# Mutating a minibinder against quinol monooxygenase YgiN

The target is the quinol monooxygenase YgiN from Bacteroidota.

Target sequence: MQSTNNISLTAEIKILPGFEKEVLASAEMVWIATRKEIGCEAFLFNMKKEEPHVIVFFEVFKSQADFDAHVGFDHTVTFINFLKGKVVGDGPSLTFLNQYKD

Starting binder sequence: MRFRRRRSRRLQEAVTEAFDEIVRLFVSVEDELEEQPEGREELEEILDRLFEVEDEEELEEVVEAFRRALERVLRRARRARR

Predicted structure:
């Protein structure tokens, strides 16, 4: 039974020209680390079909507290710092979601 | 909520710089890693240590371990002749 207390979101990362390989490698490293978090239920690493330079992480955490913990983990902070100057904006663009059915 | 600026700021800057180097090294052996799942796993385990270092000495040890593991990946790739 899925809980309506889960935190569901997408994180979109639009890679600037010339930074594709290093951003993708760093994203893989954070993906590996995040999937080990006790509070992480899903962390799916996708690329947009029509914009293959855009990463979309689909993320589900067990609770608000688990999401807040994720934001503060060293692997997350290191990743966000790495993205500066390599992706559009300051980093990931987040869209929070409500689960319609579980 | 006040940000602490002690040793952790200096360490975080060093970790960020080391992470840049680690990413470049990882990309440099990307093709070799596709054929070496054990090598990829080894590098990933060392990367986990990077996120847990408590000082610059530990950071240097992790970076050195990563470089040595990378060298093993390259040696295995050279042995796998075509």
């Amino acid at each position: 039974m899925q809980s309506t207390n889960n935190i569901s979101l997408t994180a979109e990362i639009k890679i600037l020209p010339g930074f594709e390989k290093e951003v993708l490698a760093s994203a893989e490293m954070v993906w590996i680390a995040t999937r080990k978090e006790i509070g992480c239920e899903a962390f799916l690493f996708n690329m947009k079909k029509e914009e293959p330079h855009v990463i979309v992480f689909f993320e589900v955490f067990k609770s608000q507290a688990d999401f807040d913990a994720h934001v503060g983990f060293d692997h997350t902070v290191t990743f966000i710092n790495f993205l500066k100057g390599k992706v559009v904006g300051d980093g990931p663009s987040l869209t929070f979601l409500n689960q319609y059915k579980d | 909520m006040r940000f602490r600026r002690r040793r952790s700021r200096r360490l975080q800057e060093a970790v960020t710089e080391a992470f840049d180097e680690i990413v470049r090294l990882f990309v440099s052996v990307e093709d070799e890693l596709e054929e070496q799942p054990e090598g990829r796993e080894e590098l990933e385990e060392i990367l986990d240590r990077l996120f847990e270092v408590e000082d610059e000495e530990e950071l240097e040890e992790v970076v050195e371990a990563f470089r040595r593991a990378l060298e093993r990946v390259l040696r295995r790739a050279r042995r796998a002749r075509r």

All structures and binding effects described here are computed predictions, not experimental measurements.

## 1. V27→Y

V27, on helix 1 of the binder, rests against the target's K21. With tyrosine here, predicted affinity is much lower, and the starting design remains the parent sequence. The variant cannot be placed on the target with confidence. One plausible reading is that the large ring does not fit where the compact valine sat.

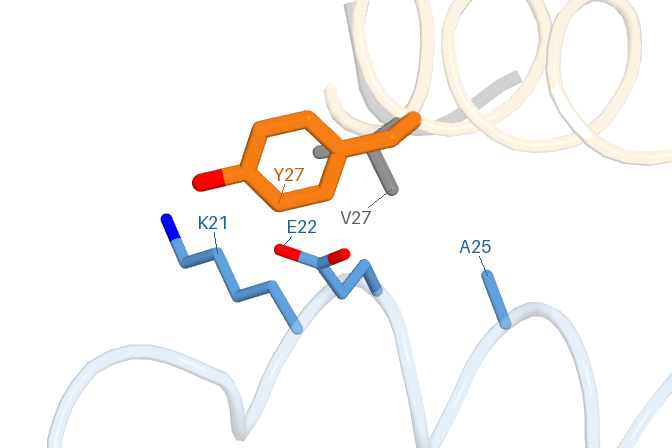
V27→Y beside target K21, E22 and A25, with the old side chain in gray, the new one in orange and target residues in blue. Throughout, dashed lines are the polar contacts of just the one model drawn; the text goes by what most predictions agree on, which may be fewer bonds.

## 2. V23→S

One turn earlier on helix 1, V23 touches the target's E22, M29 and F82. The serine variant is expected to be a far weaker binder and is dropped. No reliable complex emerges. Serine is small and polar, so it probably leaves the nonpolar surfaces of M29 and F82 poorly covered.

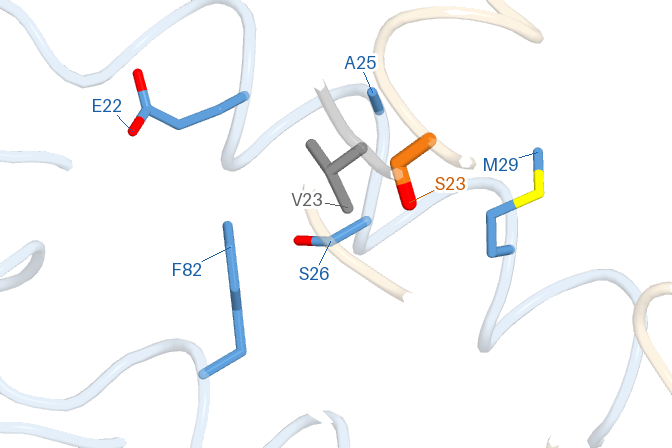
V23→S with target E22, A25, S26, M29 and F82.

## 3. F51→K

The ring of F51, on binder helix 2, lies against the target's H75 and T78. Lysine makes this a much poorer predicted binder, so phenylalanine stays. The variant's binding position is uncertain. A flexible chain with a charged tip is presumably a poor substitute for a broad, flat packing surface.

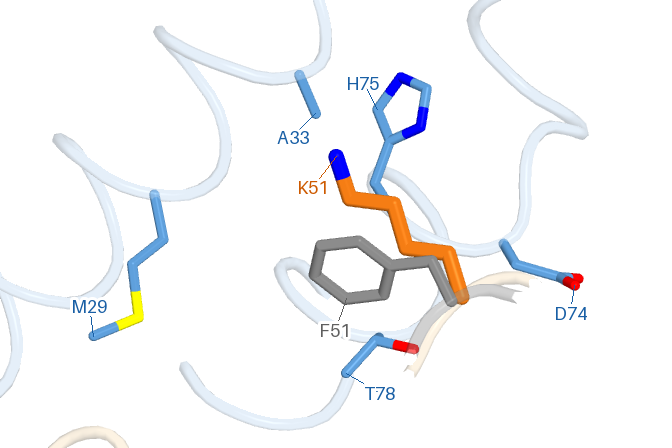
F51→K laid onto the parent's pose, with target M29, A33, D74, H75 and T78.

## 4. D48→R

On helix 2, the binder's D48 forms a salt bridge with target K36. Predicted affinity is far lower with arginine, and the parent sequence is unchanged. Although no dependable pose is available, the chemistry suggests a cause: reversing the charge would replace attraction to K36 with repulsion.

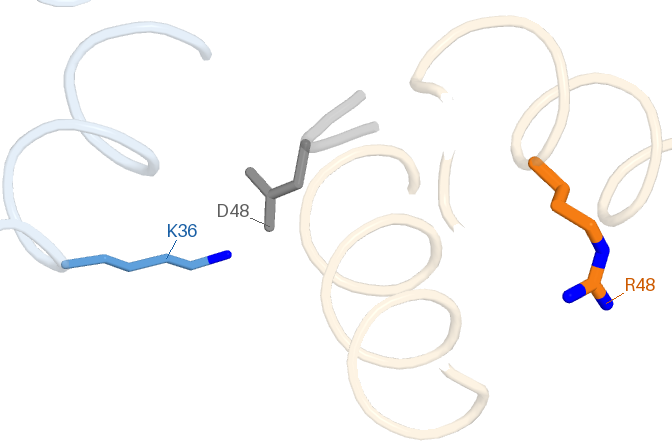
D48→R laid onto the parent's pose, next to target K36.

## 5. V27→K

This mutation puts lysine in place of the binder valine that contacts target K21. The result is a far poorer predicted binder, which is set aside. Its placement on the target is unresolved. Repulsion from K21 may contribute, but since neutral tyrosine also fares badly, the simpler inference is that this position prefers a compact, nonpolar side chain.

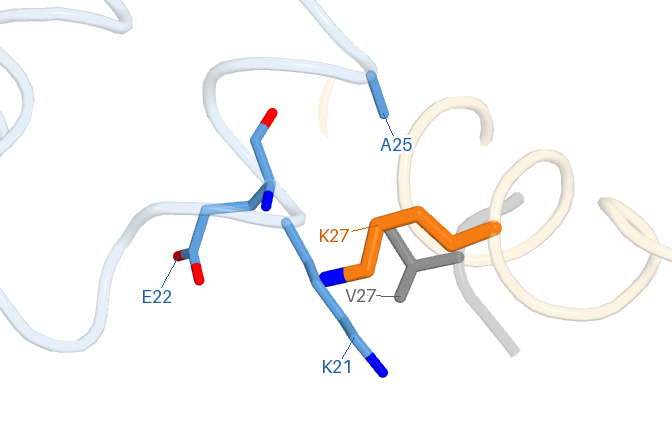
V27→K near target K21, E22 and A25.

## 6. E52→D

E52 sits on binder helix 2 and has no lasting contact with the target. Shortening it to aspartate leaves predicted affinity about the same, and the mutation is not kept. D52 makes no steady contact either. With the charge preserved and no partner to lose, there is probably little for the target to sense.

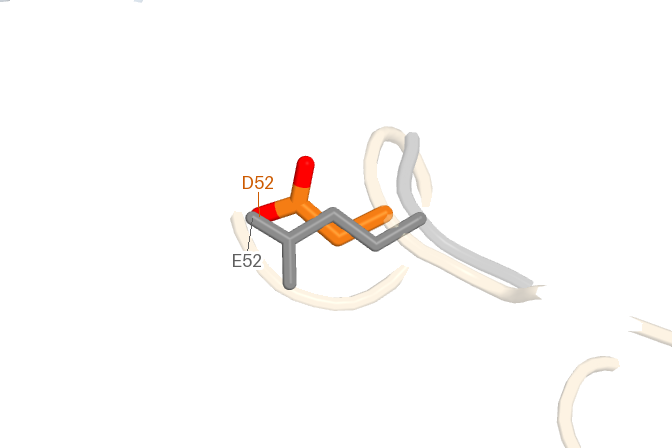
E52→D, with no target residue close enough to draw.

## 7. V62→L

V62 belongs to binder helix 3 and does not consistently touch the target. The leucine variant is expected to bind about as well as the parent sequence, which stays in place. L62 also lies outside the interface. Elsewhere, binder T16 settles against target N81, but this brings no evident benefit.

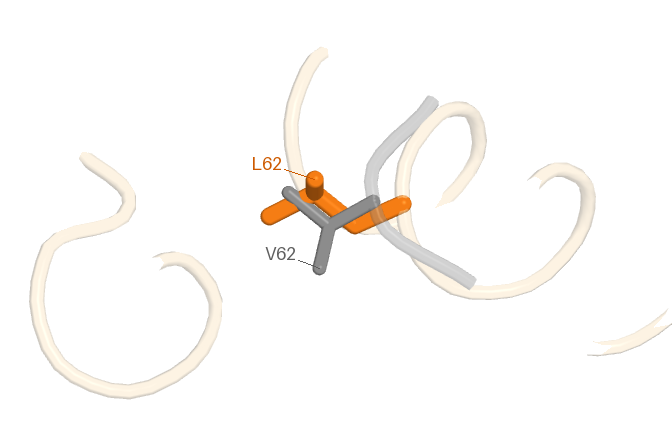
V62→L, with no target residue within drawing range.

## 8. F51→R

Here arginine replaces the binder phenylalanine that meets target H75 and T78. Predicted affinity is much lower, and F51 is retained. The variant finds no convincing position on the target. Arginine and lysine are both long, so length is evidently not enough; the site more likely needs an uncharged, perhaps specifically aromatic, surface.

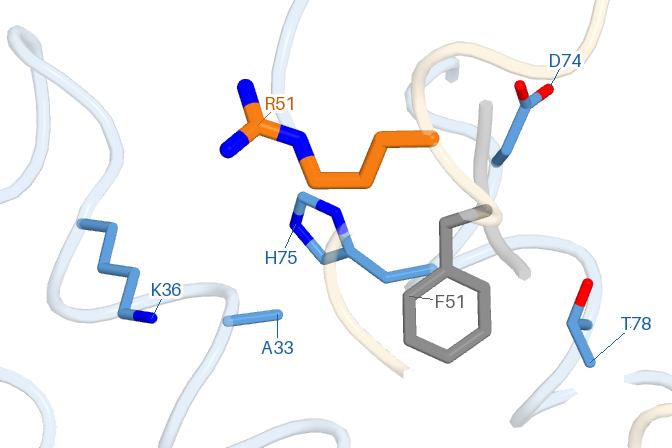
F51→R among target A33, K36, D74, H75 and T78.

## 9. Q12→L

Q12, early in binder helix 1, leans on the target's V77. With leucine, the design is expected to be a weaker binder, so glutamine stays. L12 still touches V77, and that contact does not explain the loss. Possibly the glutamine amide suits the polar target residues nearby better than a hydrocarbon does.

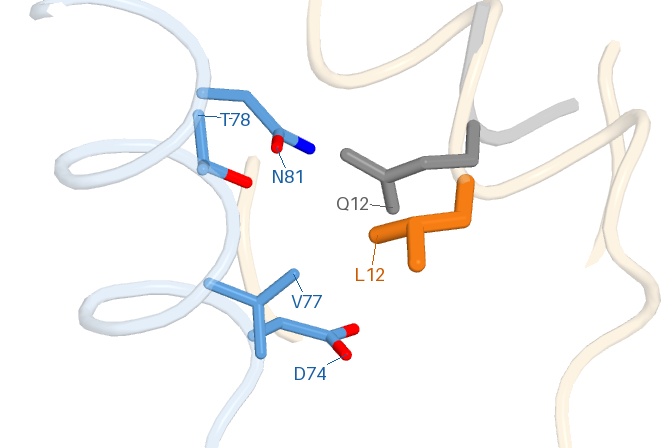
Q12→L with target D74, V77, T78 and N81.

## 10. E44→L

E44, on binder helix 2, lies against target I32 while holding its negative charge close to target E28. Predicted affinity is much higher with leucine, and this variant becomes the parent sequence.

L44 keeps the contact with I32, and binder V27 now also touches target E22. The mutation probably does two things at once: it removes repulsion between carboxylates, and it gives I32 a fully nonpolar partner. A residue can keep the same neighbor while the quality of the contact changes greatly.

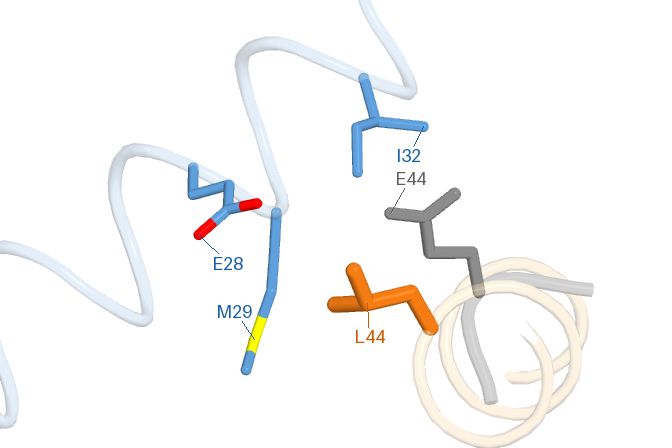
E44→L beside target E28, M29 and I32.

## 11. E17→A

E17 is on binder helix 1 but has no regular partner on the target. Trimming it to alanine makes no appreciable difference to predicted affinity, and glutamate is retained. A17 is likewise unengaged, which suggests that this side chain contributes little even though its helix is part of the interface.

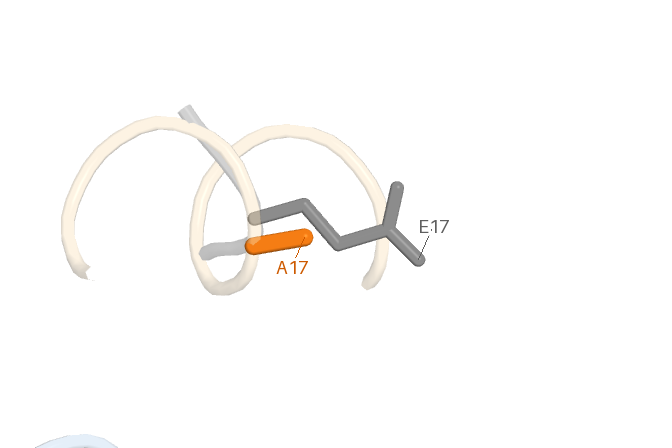
E17→A, with no target residue near enough to show.

## 12. G39→E

G39, on binder helix 2, makes no stable contact with the target. The glutamate variant is an essentially equivalent predicted binder and is not adopted. E39 gains no partner. Glutamate generally favors a helix more than glycine does, but any such effect goes unseen in this outcome.

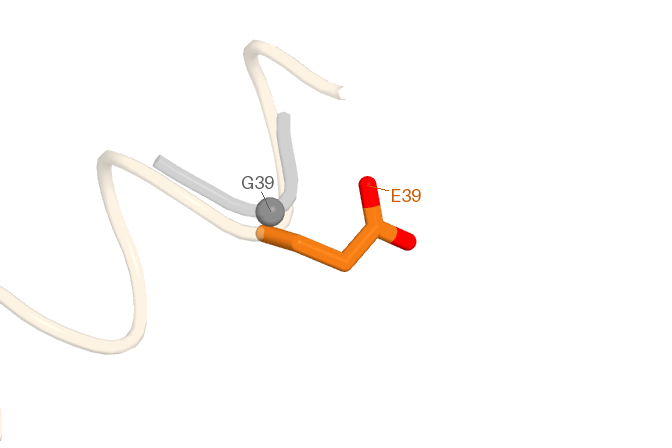
G39→E, with no target residue close enough to appear.

## 13. L44→R

The binder's L44 rests on target I32, near target E28. Changing it to arginine gives a much poorer predicted binder, so leucine stays. R44 still touches I32 but forms no salt bridge with E28.

Leucine now far outperforms both a negative and a positive residue here. This suggests that its advantage comes substantially from nonpolar packing, beyond any relief of charge repulsion. An opposite charge nearby does not guarantee an ion pair.

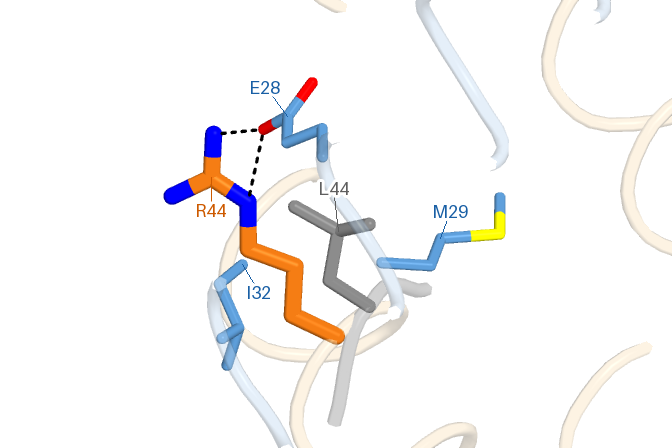
L44→R beside target E28, M29 and I32.

## 14. T16→D

T16, on binder helix 1, only grazes the target's N81. The aspartate variant is expected to be a stronger binder, and D16 joins L44 in the parent sequence. D16 both lies against N81 and forms a hydrogen bond with it. A carboxylate is a good acceptor for an asparagine amide, so the gain plausibly comes from turning a marginal contact into a specific polar one.

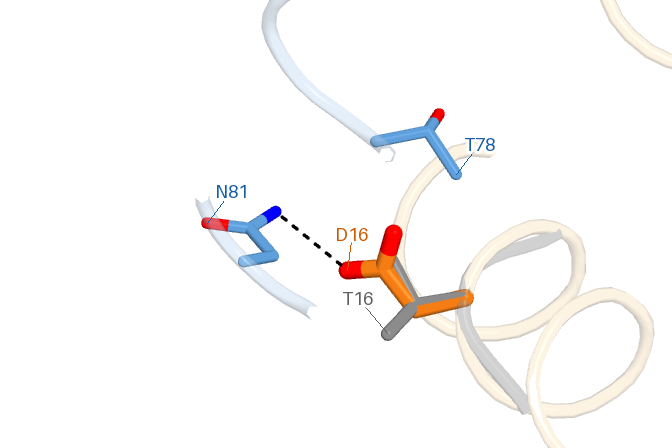
T16→D with target T78 and N81.

## 15. D48→E

This mutation lengthens the binder aspartate that pairs with target K36. Predicted affinity is about unchanged, and D48 is kept. E48 preserves the salt bridge and also reaches target I32, with no clear return. Set beside the arginine result, this implies that negative charge matters more here than exact length.

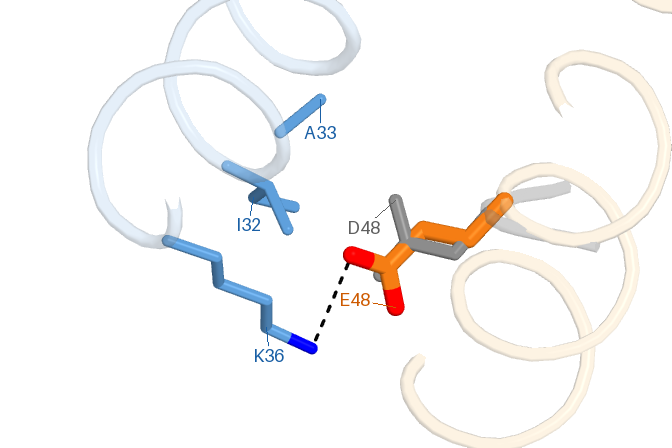
D48→E near target I32, A33 and K36.

## 16. G39→E

The same helix 2 mutation is now made in the parent sequence carrying D16, where G39 still lacks a steady target contact. The variant is expected to bind much as its parent does, and glycine remains. E39 again engages nothing on the target, consistent with a position that has little part in recognition.

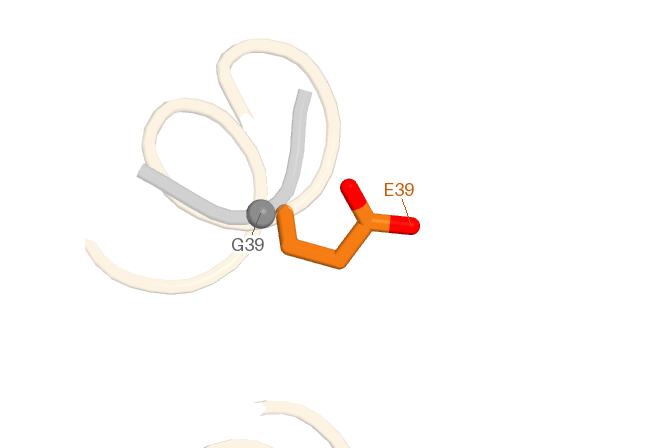
G39→E, with no target residue near enough to draw.

## 17. I22→L + L47→M

I22, on binder helix 1, has no persistent target contact, while L47, on helix 2, touches target M29. Together the mutations give a better predicted binder, and both are kept.

L22 stays out of contact, and M47 still meets M29. The packing around that target methionine shifts, however: binder L44 and F51 gain contact with it, while V23 and F26 lose it. Flexible M47 may let helix 2 fit more closely, or L22 may adjust the binder's internal packing. Neither mutation is tested alone, so the credit belongs to the pair.

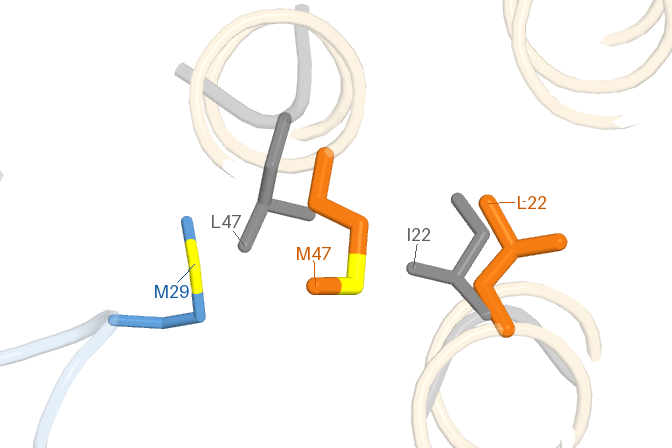
I22→L + L47→M, with target M29.

## The final design

The best design carries T16→D + I22→L + E44→L + L47→M. Its predicted affinity is much higher than that of the starting design, and its interface is modelled with confidence.

Final binder sequence: MRFRRRRSRRLQEAVDEAFDELVRLFVSVEDELEEQPEGREELLEIMDRLFEVEDEEELEEVVEAFRRALERVLRRARRARR

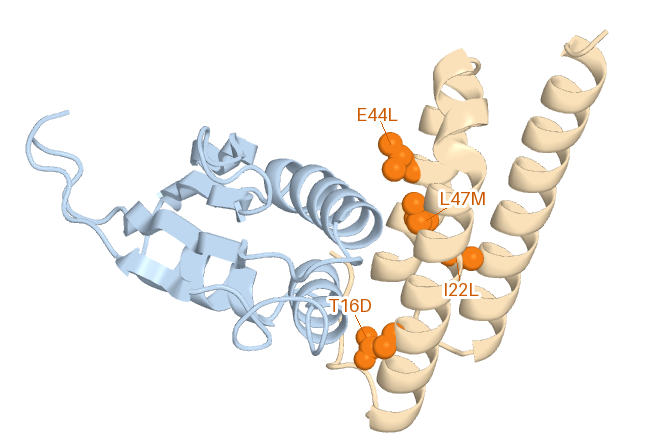
The whole final complex, with the target in pale blue, the binder in pale orange and the side chains that differ from the start as orange spheres.

## What this target wants from a binder

The predictions favor a nonpolar center, presented by two binder helices to the target's helical surface around M29, I32, T78 and F82. On binder helix 1, they favor compact nonpolar residues at 23 and 27, with V23 against target E22 and F82, and V27 against K21 and E22. Binder F19 spans target S26, M29, T78 and F82 and looks central, though no variant tests it. On helix 2, they favor leucine at 44, over target M29 and I32, and phenylalanine at 51, against M29, A33, H75 and T78. Binder M47 is favored in combination with L22.

Around this center, the predictions favor matched polar groups: aspartate at binder position 16 for target N81, either acidic residue at 48 for target K36, and glutamine over leucine at 12, which hydrogen bonds to target T78 in the final model. That model also has salt bridges from binder R4 and R7 to target D74, binder D20 to K86, binder E30 to K21 and binder R40 to E28, although their individual worth is untested.

The changes to avoid, according to the predictions, are serine at binder position 23, large residues such as tyrosine or lysine at 27, charge of either sign at 44, and positive charge at 48 or 51. The single mutations tried outside the contact surface, at 17, 39, 52 and 62, leave predicted affinity about where it was.